# A nanobody against a helix-turn-helix domain protein

The target is a helix-turn-helix domain protein from Rhodobacterales.

Target sequence: MPDADDALLEAFAKILRKQRTAAGLSQEELAHRAGVSMRYVSLLESRRHQPSLATIHGLCQGLGLSMVELIGAVEAEFSERGQH

Starting nanobody, numbered sequentially along the chain: EVQLQASGGGLVQAGGSLRLSCAASGRTSSVFLMAWFRQAPGKEREFVTAITLLLGRTSYTDSVKGRFTISRDNAKNTVYLEMNSLKPEDTAVYYCATSSVLKTSIVNLEENIDYWGQGTQVTVSS

A model of the two together, with the target as the first chain:
């Protein structure tokens, strides 16, 4: 199921980048808040890595979001991509 | 391609009340926040209030706190703005707006708006 994995990672990257840039955070600033490396944030935003549950939690803390909010948005974005 | 239809505006005396509504249609799956902005004659458009659709978090500009209430009906893809104790300073065109941003407290919210409604006129006479 490579196409489904690509679509899910693309949805995650799009949502993550949108929330980070709307908050005025660089990748480095978000990484610092989330307790991860800037390179890891970069890999997530370029669809090159799957986030762990712990990473998702850290990103949510860095963005001031609940995990429900971030993952709910990712799910909605993923479902939209699959409707075409 | 989200379409926004705002309604409920009109002319009202100071101290009066109005209820605005805004219905979203089209591809609404990425609508995570709905907001109201307003623009008075000769002034720049300003933020009034917003609500997030996943968890219902709200924010208000200081001048409307305690007088205005935003609420949502997700089943109808609709938000409402209850405006009480209206003042002449509230006279403006009120615009409904949507965003894929998940927080109401984003400093650059206006620049992160994805779709704008046509606006509805609210006029408060003294």
């Amino acid at each position: 199921m490579p196409d489904a994995d690509d679509a899910l990672l693309e949805a995650f990257a799009k949502i993550l980048r949108k929330q980070r840039t709307a908050a005025g955070l660089s990748q480095e600033e978000l990484a610092h808040r989330a307790g991860v490396s800037m390179r890891y944030v970069s890999l997530l935003e370029s669809r090159r890595h799957q986030p762990s549950l712990a990473t998702i939690h850290g990103l949510c803390q860095g963005l001031g979001l609940s995990m429900v909010e971030l993952i709910g948005a990712v799910e909605a974005e993923f479902s939209e991509r699959g409707q075409h | 391609e989200v379409q926004l239809q705002a309604s409920g505006g009109g002319l009202v005396q100071a101290g009066g009340s109005l209820r605005l509504s805004c219905a979203a249609s089209g591809r609404t799956s990425s609508v995570f926040l709905m907001a109201w902005f307003r623009q008075a004659p000769g002034k720049e458009r300003e933020f009034v209030t917003a609500i997030t659709l996943l968890l219902g978090r709200t924010s208000y500009t200081d001048s409307v706190k305690g007088r205005f209430t935003i609420s949502r009906d997700n089943a109808k893809n609709t938000v409402y703005l209850e405006m009480n104790s209206l003042k002449p300073e509230d006279t403006a065109v009120y615009y409904c707006a949507t965003s894929s941003v998940l927080k109401t407290s984003i400093v650059n919210l206006e620049e992160n708006i994805d779709y704008w409604g046509q606006g509805t006129q609210v006029t408060v006479s003294s």

All structures and binding effects described here are inferred by computation rather than measured.

## CDR1, CDR2 and the target's acidic helix

What does Ser30Arg + Phe32Trp do to target engagement? Probably little, so the starting design remains the reference. In CDR1, Arg30 replaces serine's hydrogen bond to target Glu77 with a salt bridge, but lies near the like charge of target Lys14, which may offset the gain. Trp32 keeps phenylalanine's contacts with target Ala73 and Ala76 and adds Gly72.

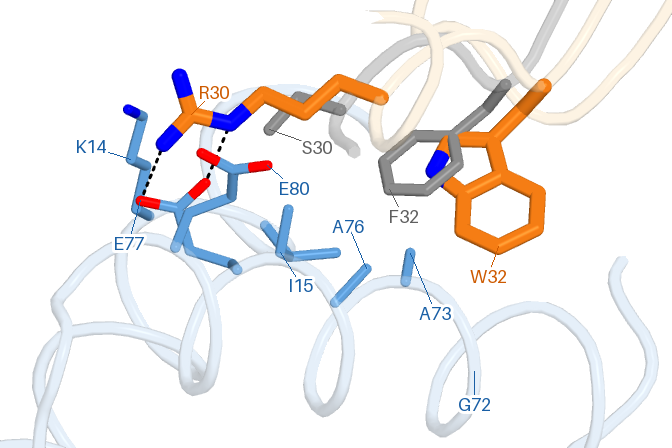
Ser30Arg and Phe32Trp near target Lys14, Ala73, Ala76 and Glu77, with old side chains gray, new ones orange and target residues blue. The close-ups each come from a single predicted structure, whose polar contacts are dashed; a bond that most other predictions lack is treated as absent in the text.

Is Ser30Arg + Leu54Arg + Asn108Arg worse at binding than the reference? No, it is predicted to be better, and becomes the new reference. Arg30 again pairs with target Glu77 and leans against Glu80. In CDR2, position 54 shifts from target Glu69 and Gly72 to Val68, which binder Leu55 now also reaches. Arg108 has no stable partner. Added positive charge may suit this acidic helix, though no single mutation can take the credit.

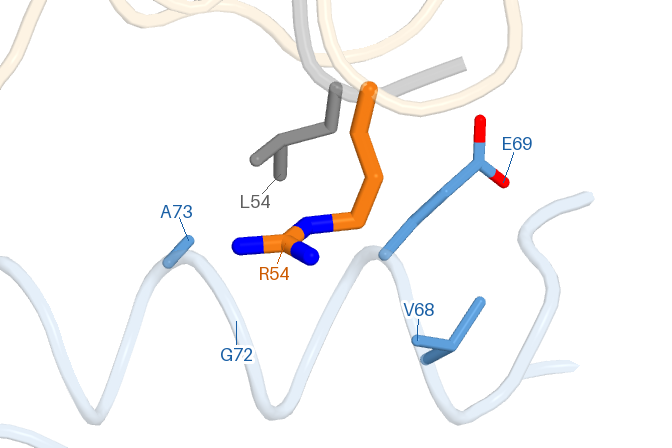
Leu54Arg beside target Val68, Glu69 and Gly72.

Is Ser29Val + Arg30Asp + Phe32Tyr an improvement or a regression? A large predicted regression. Val29 lacks the hydroxyl that bonded to target Glu80. Asp30 pairs with target Lys14 but faces the like charge of Glu77, while Tyr32 exchanges target Ala76 for Ile15. Giving up polar contacts with both glutamates plausibly costs more than the lysine pairing returns.

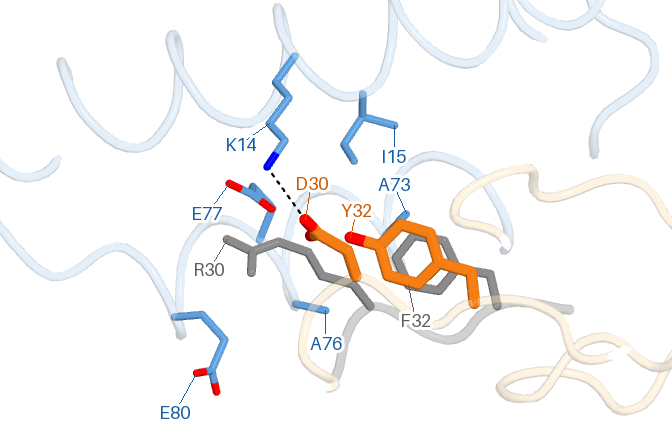
Arg30Asp and Phe32Tyr among target Lys14, Ile15, Ala73 and Glu77.

## Around target Glu69 and Ala73

Does Leu55Val + Leu102Phe hurt binding? Yes, severely, by prediction. The shorter Val55 no longer reaches target Val68. In CDR3, Phe102 keeps leucine's contacts with target Gln19, Leu65 and Ala73 and adds Glu69. Nearby contacts rearrange: binder Thr52 gains a hydrogen bond to target Glu69, while binder Lys103 loses its bond to the target's Leu63 backbone. The ring may crowd its neighbors.

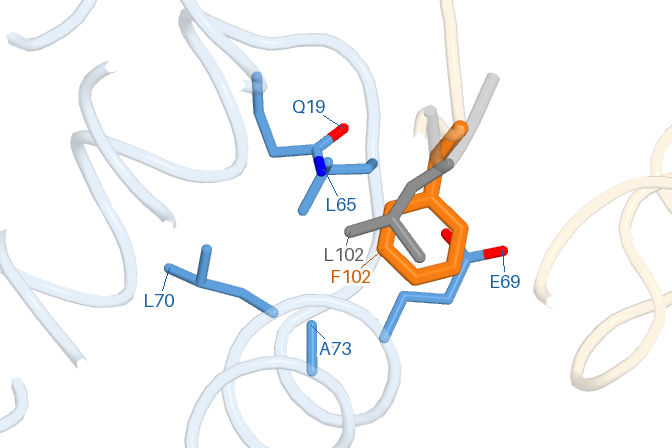
Leu102Phe amid target Gln19, Leu65, Glu69 and Ala73.

What should we expect from Phe32Val + Arg54Tyr? Binding is likely to be greatly impaired. In the reference, Phe32 covers target Ala73 and Ala76, and Arg54 rests against target Val68. Valine may be too small to cover those alanines, but the variant cannot be placed reliably on the target, so its contacts are unknown.

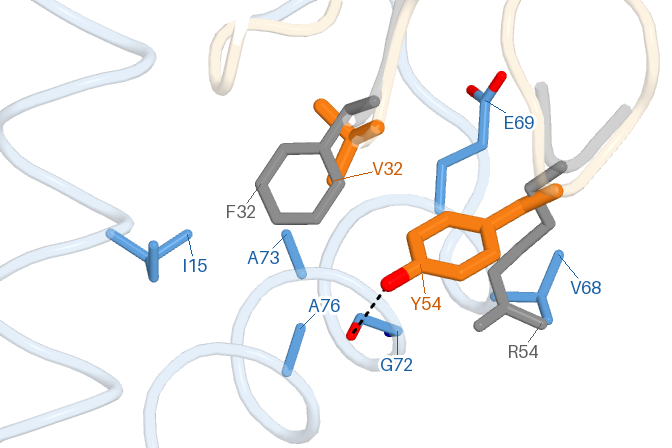
Phe32Val and Arg54Tyr with target Val68, Glu69, Ala73 and Ala76.

How does Arg30Lys + Arg54Leu affect engagement? It probably weakens it. Lys30 forms salt bridges with both target Glu77 and Glu80, where arginine pairs only with Glu77. Leu54 returns to target Glu69, and both it and binder Leu55 let go of target Val68. Binder Leu102 also loses target Ala73. An extra exposed salt bridge apparently does not make up for the other changes.

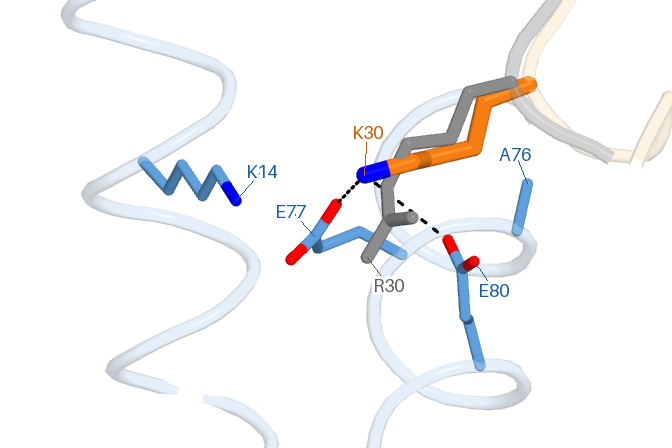
Arg30Lys near target Lys14, Glu77 and Glu80.

## CDR3 and its neighboring loops

Does Lys103Arg + Ser105Asp bind worse than the reference? No, its computed binding is better, and both mutations carry forward into the new reference. Like the lysine, Arg103 hydrogen bonds to the backbone of target Leu63 and lies along Leu65. Position 105 has no lasting target contact before or after. Arginine's flat, branched tip may suit a backbone carbonyl, but the unchanged contacts do not explain the gain.

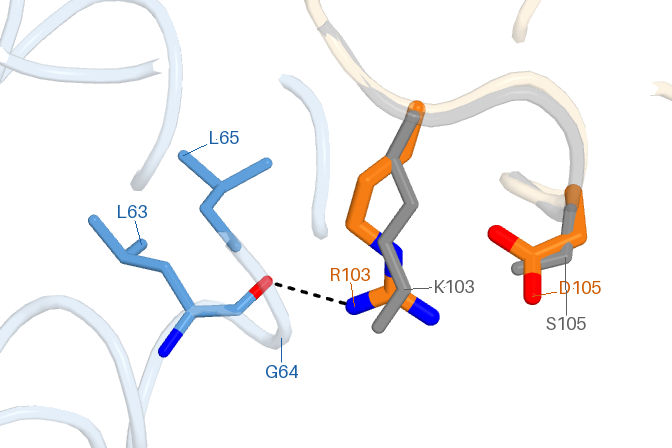
Lys103Arg and Ser105Asp with target Leu63, Gly64 and Leu65.

Is Thr52Asn + Arg54Asp + Ser100Phe a step forward or back? A long step back in predicted binding. In the reference, Thr52 grazes target Glu69, Arg54 meets target Val68, and Ser100 makes a backbone hydrogen bond to target Gln19. No trustworthy arrangement emerges for the variant, so repulsion between Asp54 and target Glu69 is only a possibility.

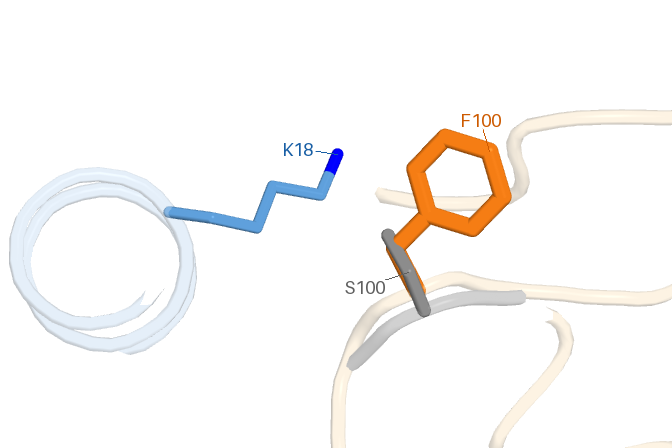
Ser100Phe beside target Lys18.

Does Phe32Trp + Ile106Glu harm binding? Yes, the modelled loss is large. Trp32 keeps target Ala73 but trades Ala76 for Ile15. Glu106 gives up isoleucine's nonpolar contact with target Ala22, and binder Asn112 loses its hydrogen bond to target Lys18. A carboxylate is a poor partner for alanine's methyl group, though either mutation could be responsible.

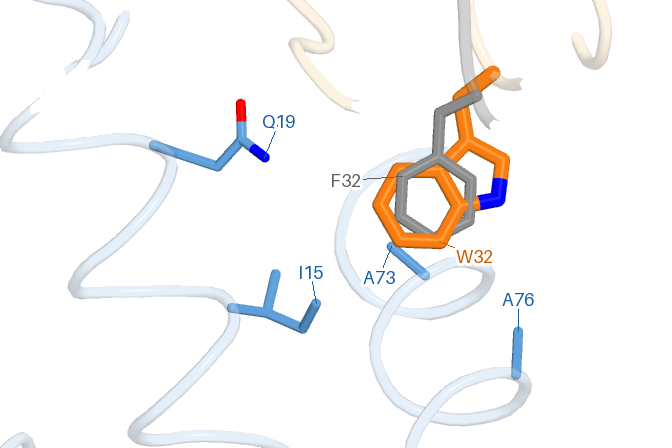
Phe32Trp with target Ile15, Gln19, Ala73 and Ala76.

How should Arg27Lys + Arg57Gly + Arg108Lys compare with the reference? It likely binds less well. Lys27 drops the hydrogen bond to target His84, and Lys108 loses a faint touch on target Gly24. Glycine removes the side chain with which Arg57 lay against target Glu69 and formed a salt bridge. That charge pair is a plausible cause, although binder Leu55 also slips off target Val68.

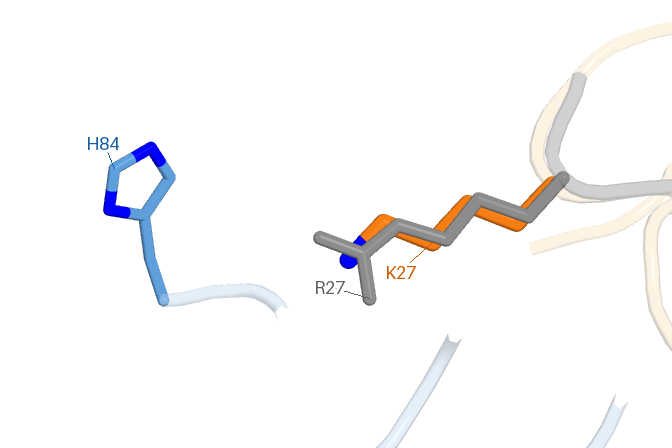
Arg27Lys near target His84.

What follows for engagement from Phe32Trp + Glu111Ala? It is probably much weaker. Position 111 has no steady target partner with either side chain, whereas Trp32 again moves from target Ala76 toward Ile15. The larger ring may fit this surface poorly, but an indirect effect of Ala111 on CDR3 cannot be excluded.

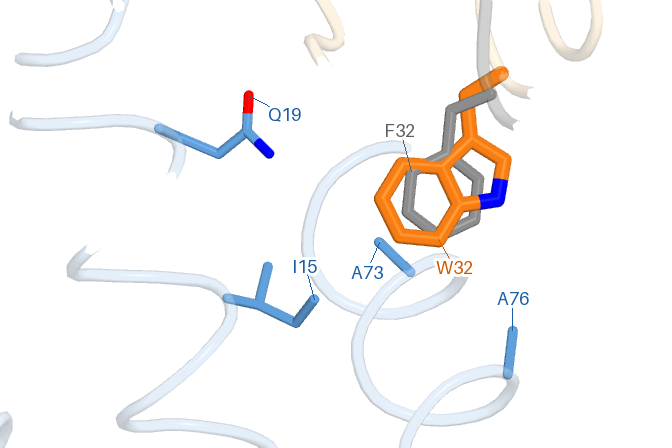
Phe32Trp beside target Ile15, Gln19, Ala73 and Ala76.

Is Phe32Trp + Thr104Ile a poorer binder than the reference? Yes, far poorer by prediction. Here Trp32 retains target Ala73 and Ala76 and adds Gly72, while neither residue at 104 holds the target. The visible losses lie elsewhere: binder Arg57 no longer nestles against target Glu69, and binder Asn112 loses its bond to target Lys18. Extra contact at one position need not help the whole interface.

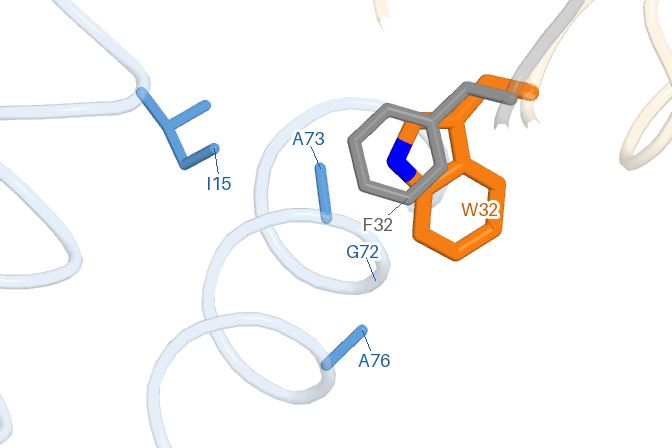
Phe32Trp near target Ile15, Gly72, Ala73 and Ala76.

## The interface rim and its nonpolar center

Does Arg30Ser + Arg103Lys + Asn112Arg improve binding or set it back? It is expected to set it back. Ser30 abandons target Glu77 and Glu80, while Lys103 keeps arginine's contacts with target Leu63 and Leu65. Arg112 stays against target Ala22 but bonds to the Thr21 backbone instead of Lys18. The lost salt bridge at position 30 is a reasonable suspect, though it is not tested alone.

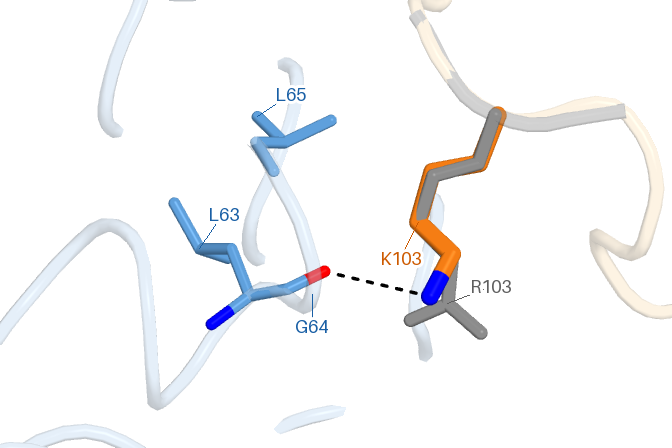
Arg103Lys beside target Leu63, Gly64 and Leu65.

Does Ser29Lys + Leu55Val + Arg103Val hurt binding? Yes, predicted binding falls. Position 29 moves its hydrogen bond from target Glu80 to Gln83, and Val55 again loses target Val68. Val103, whose side chain cannot hydrogen bond, leaves target Leu63 and Leu65 for Ala22 and Ala23, while binder Ile106 loses target Ala22. The new contacts seem an inadequate exchange for the old.

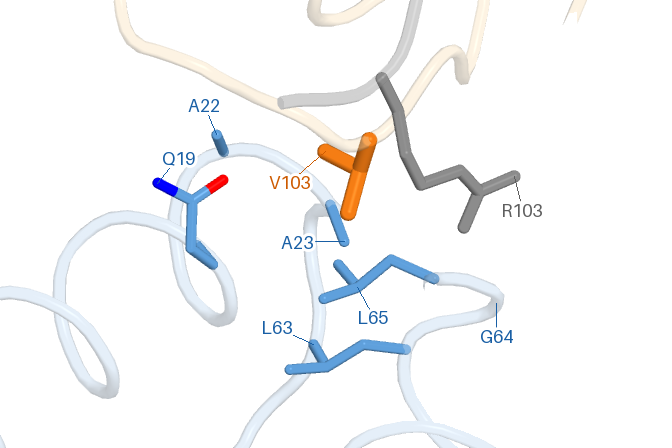
Arg103Val with target Ala22, Ala23, Leu63 and Leu65.

What is the outlook for Phe32Trp + Val107Asp? Binding is likely much impaired. Trp32 swaps target Ala76 for Ile15, and neither valine nor aspartate at 107 makes a persistent target contact. The shifted ring or the new charge in CDR3 could matter, and this variant does not separate them.

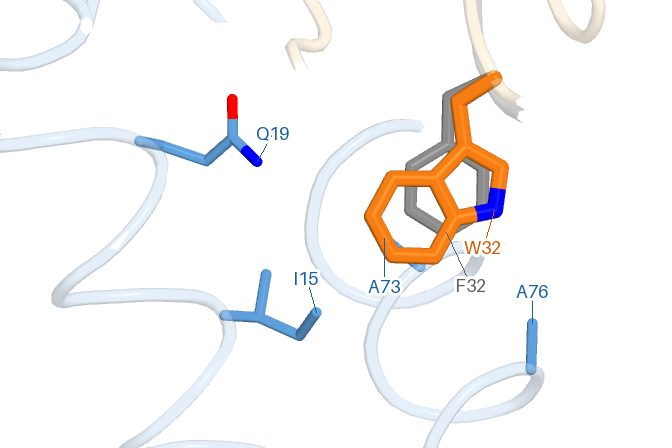
Phe32Trp among target Ile15, Gln19, Ala73 and Ala76.

What does Arg27Pro + Leu55Phe + Leu102Met mean for engagement? Probably a steep decline. Pro27 loses the hydrogen bond to target His84 and may constrain CDR1. Phe55 and Met102 preserve the leucines' contacts, but Met102 also reaches target Glu69, against which binder Arg57 no longer rests. Touching the same residues may not amount to fitting them equally well.

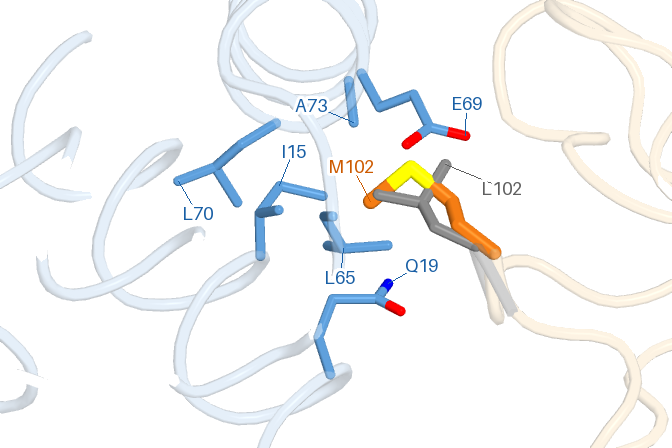
Leu102Met amid target Gln19, Leu65, Glu69 and Ala73.

Is Ser29Thr + Leu55Ala + Arg57Phe worse at binding than the reference? Yes, it is computed to be far worse. Thr29 retains the hydrogen bond to target Glu80 but sits less snugly against it. Ala55 falls short of target Val68, and Phe57 loses arginine's hold on target Glu69, salt bridge included. CDR2 appears to need both nonpolar reach and a complementary charge.

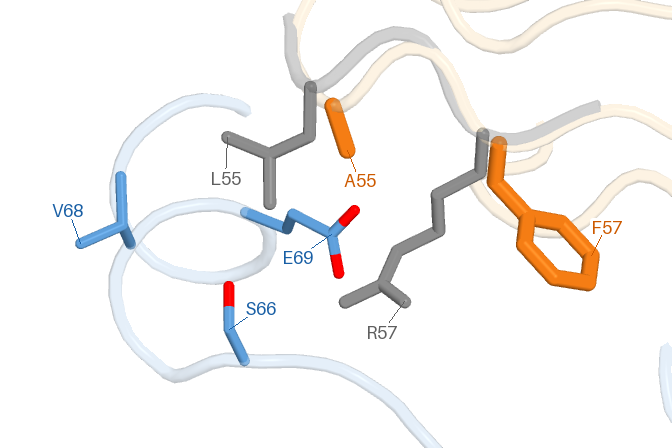
Leu55Ala and Arg57Phe near target Ser66, Val68 and Glu69.

Is Phe32Trp + Leu33Ile a gain or a loss for binding? A large predicted loss. Trp32 keeps target Ala73 and Ala76 and adds Gly72, position 33 remains without a steady target partner, and binder Val101 gains target Ala22. These contacts do not account for the result.

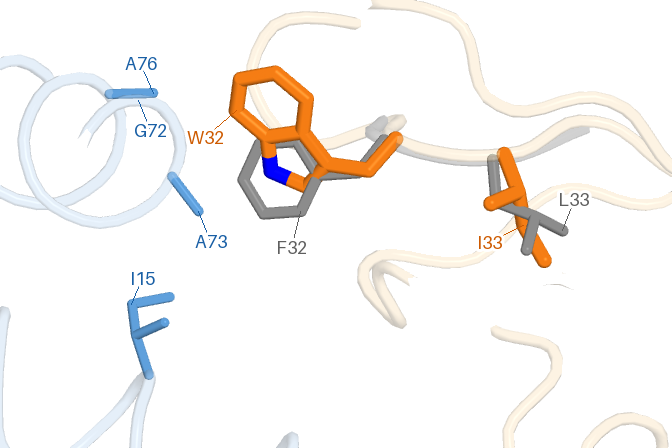
Phe32Trp and Leu33Ile with target Ile15, Gly72, Ala73 and Ala76.

Does Ser100Asp + Arg103Tyr + Asn112Pro damage binding? Yes, the expected damage is severe. Asp100 adds a salt bridge to target Lys18, and Tyr103 keeps arginine's contacts while spreading over target Gln19, Ala22 and Ala23. However, Pro112 loses target Lys18 and Ala22, and binder Arg30, Leu102 and Ile106 lose target Glu80, Ala73 and Ala22, respectively. A reshaped CDR3 may be shifting the whole binder.

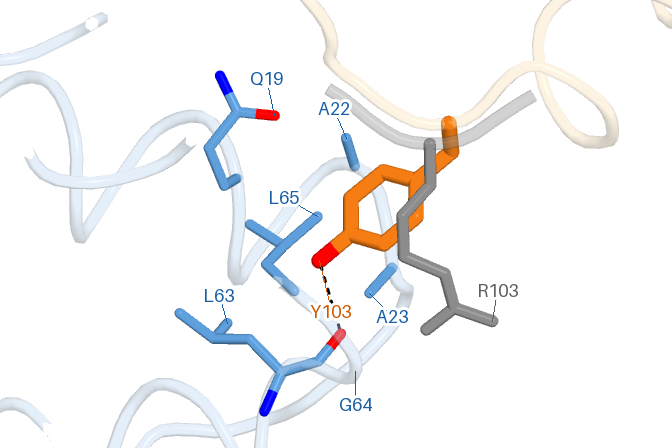
Arg103Tyr among target Gln19, Ala22, Ala23, Leu63 and Leu65.

## The whole interface

The best design carries Ser30Arg + Leu54Arg + Lys103Arg + Ser105Asp + Asn108Arg. It is predicted to bind far better than the starting nanobody, and its interface is modelled with confidence.

Final sequence: EVQLQASGGGLVQAGGSLRLSCAASGRTSRVFLMAWFRQAPGKEREFVTAITLRLGRTSYTDSVKGRFTISRDNAKNTVYLEMNSLKPEDTAVYYCATSSVLRTDIVRLEENIDYWGQGTQVTVSS

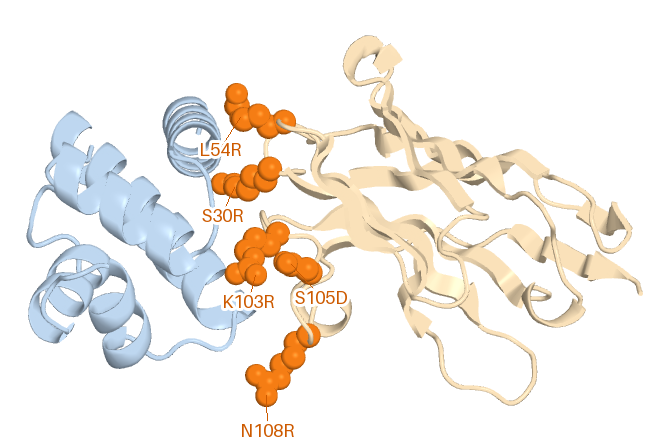
The final complex, with the target pale blue, the binder pale orange and side chains that differ from the start as orange spheres.

Along the target's acidic helix, the predictions favor positive charges and hydrogen bond donors on the binder: Arg30 for target Glu77, Arg57 for Glu69 and Ser29 for Glu80, with binder Arg27 reaching target His84 just beyond. Binder Arg54 and Leu55 supply side chains long enough to reach target Val68.

On the nonpolar surfaces, they favor binder Phe32 over target Ala73 and Ala76, Leu102 among target Gln19, Leu65 and Ala73, and Ile106 against target Ala22. Polar groups in CDR3 complete the fit, with Arg103 bonding to the target's Leu63 backbone, Asn112 to target Lys18, and Ser100 and Leu102 making backbone bonds to target Gln19. Binder Asp105 and Arg108 accompany the gains, but their individual contributions are unknown.

The predictions disfavor variants that shorten binder Leu55, remove the charge of Arg57, replace Leu102, put acids at 30, 54 or 106, or put proline at 27 or 112. They also favor keeping Phe32: tryptophan there is tolerated alongside Ser30Arg in the starting design, but every later variant that replaces it fares far worse. Because all these mutations come in combination, the preference at any one position remains an inference.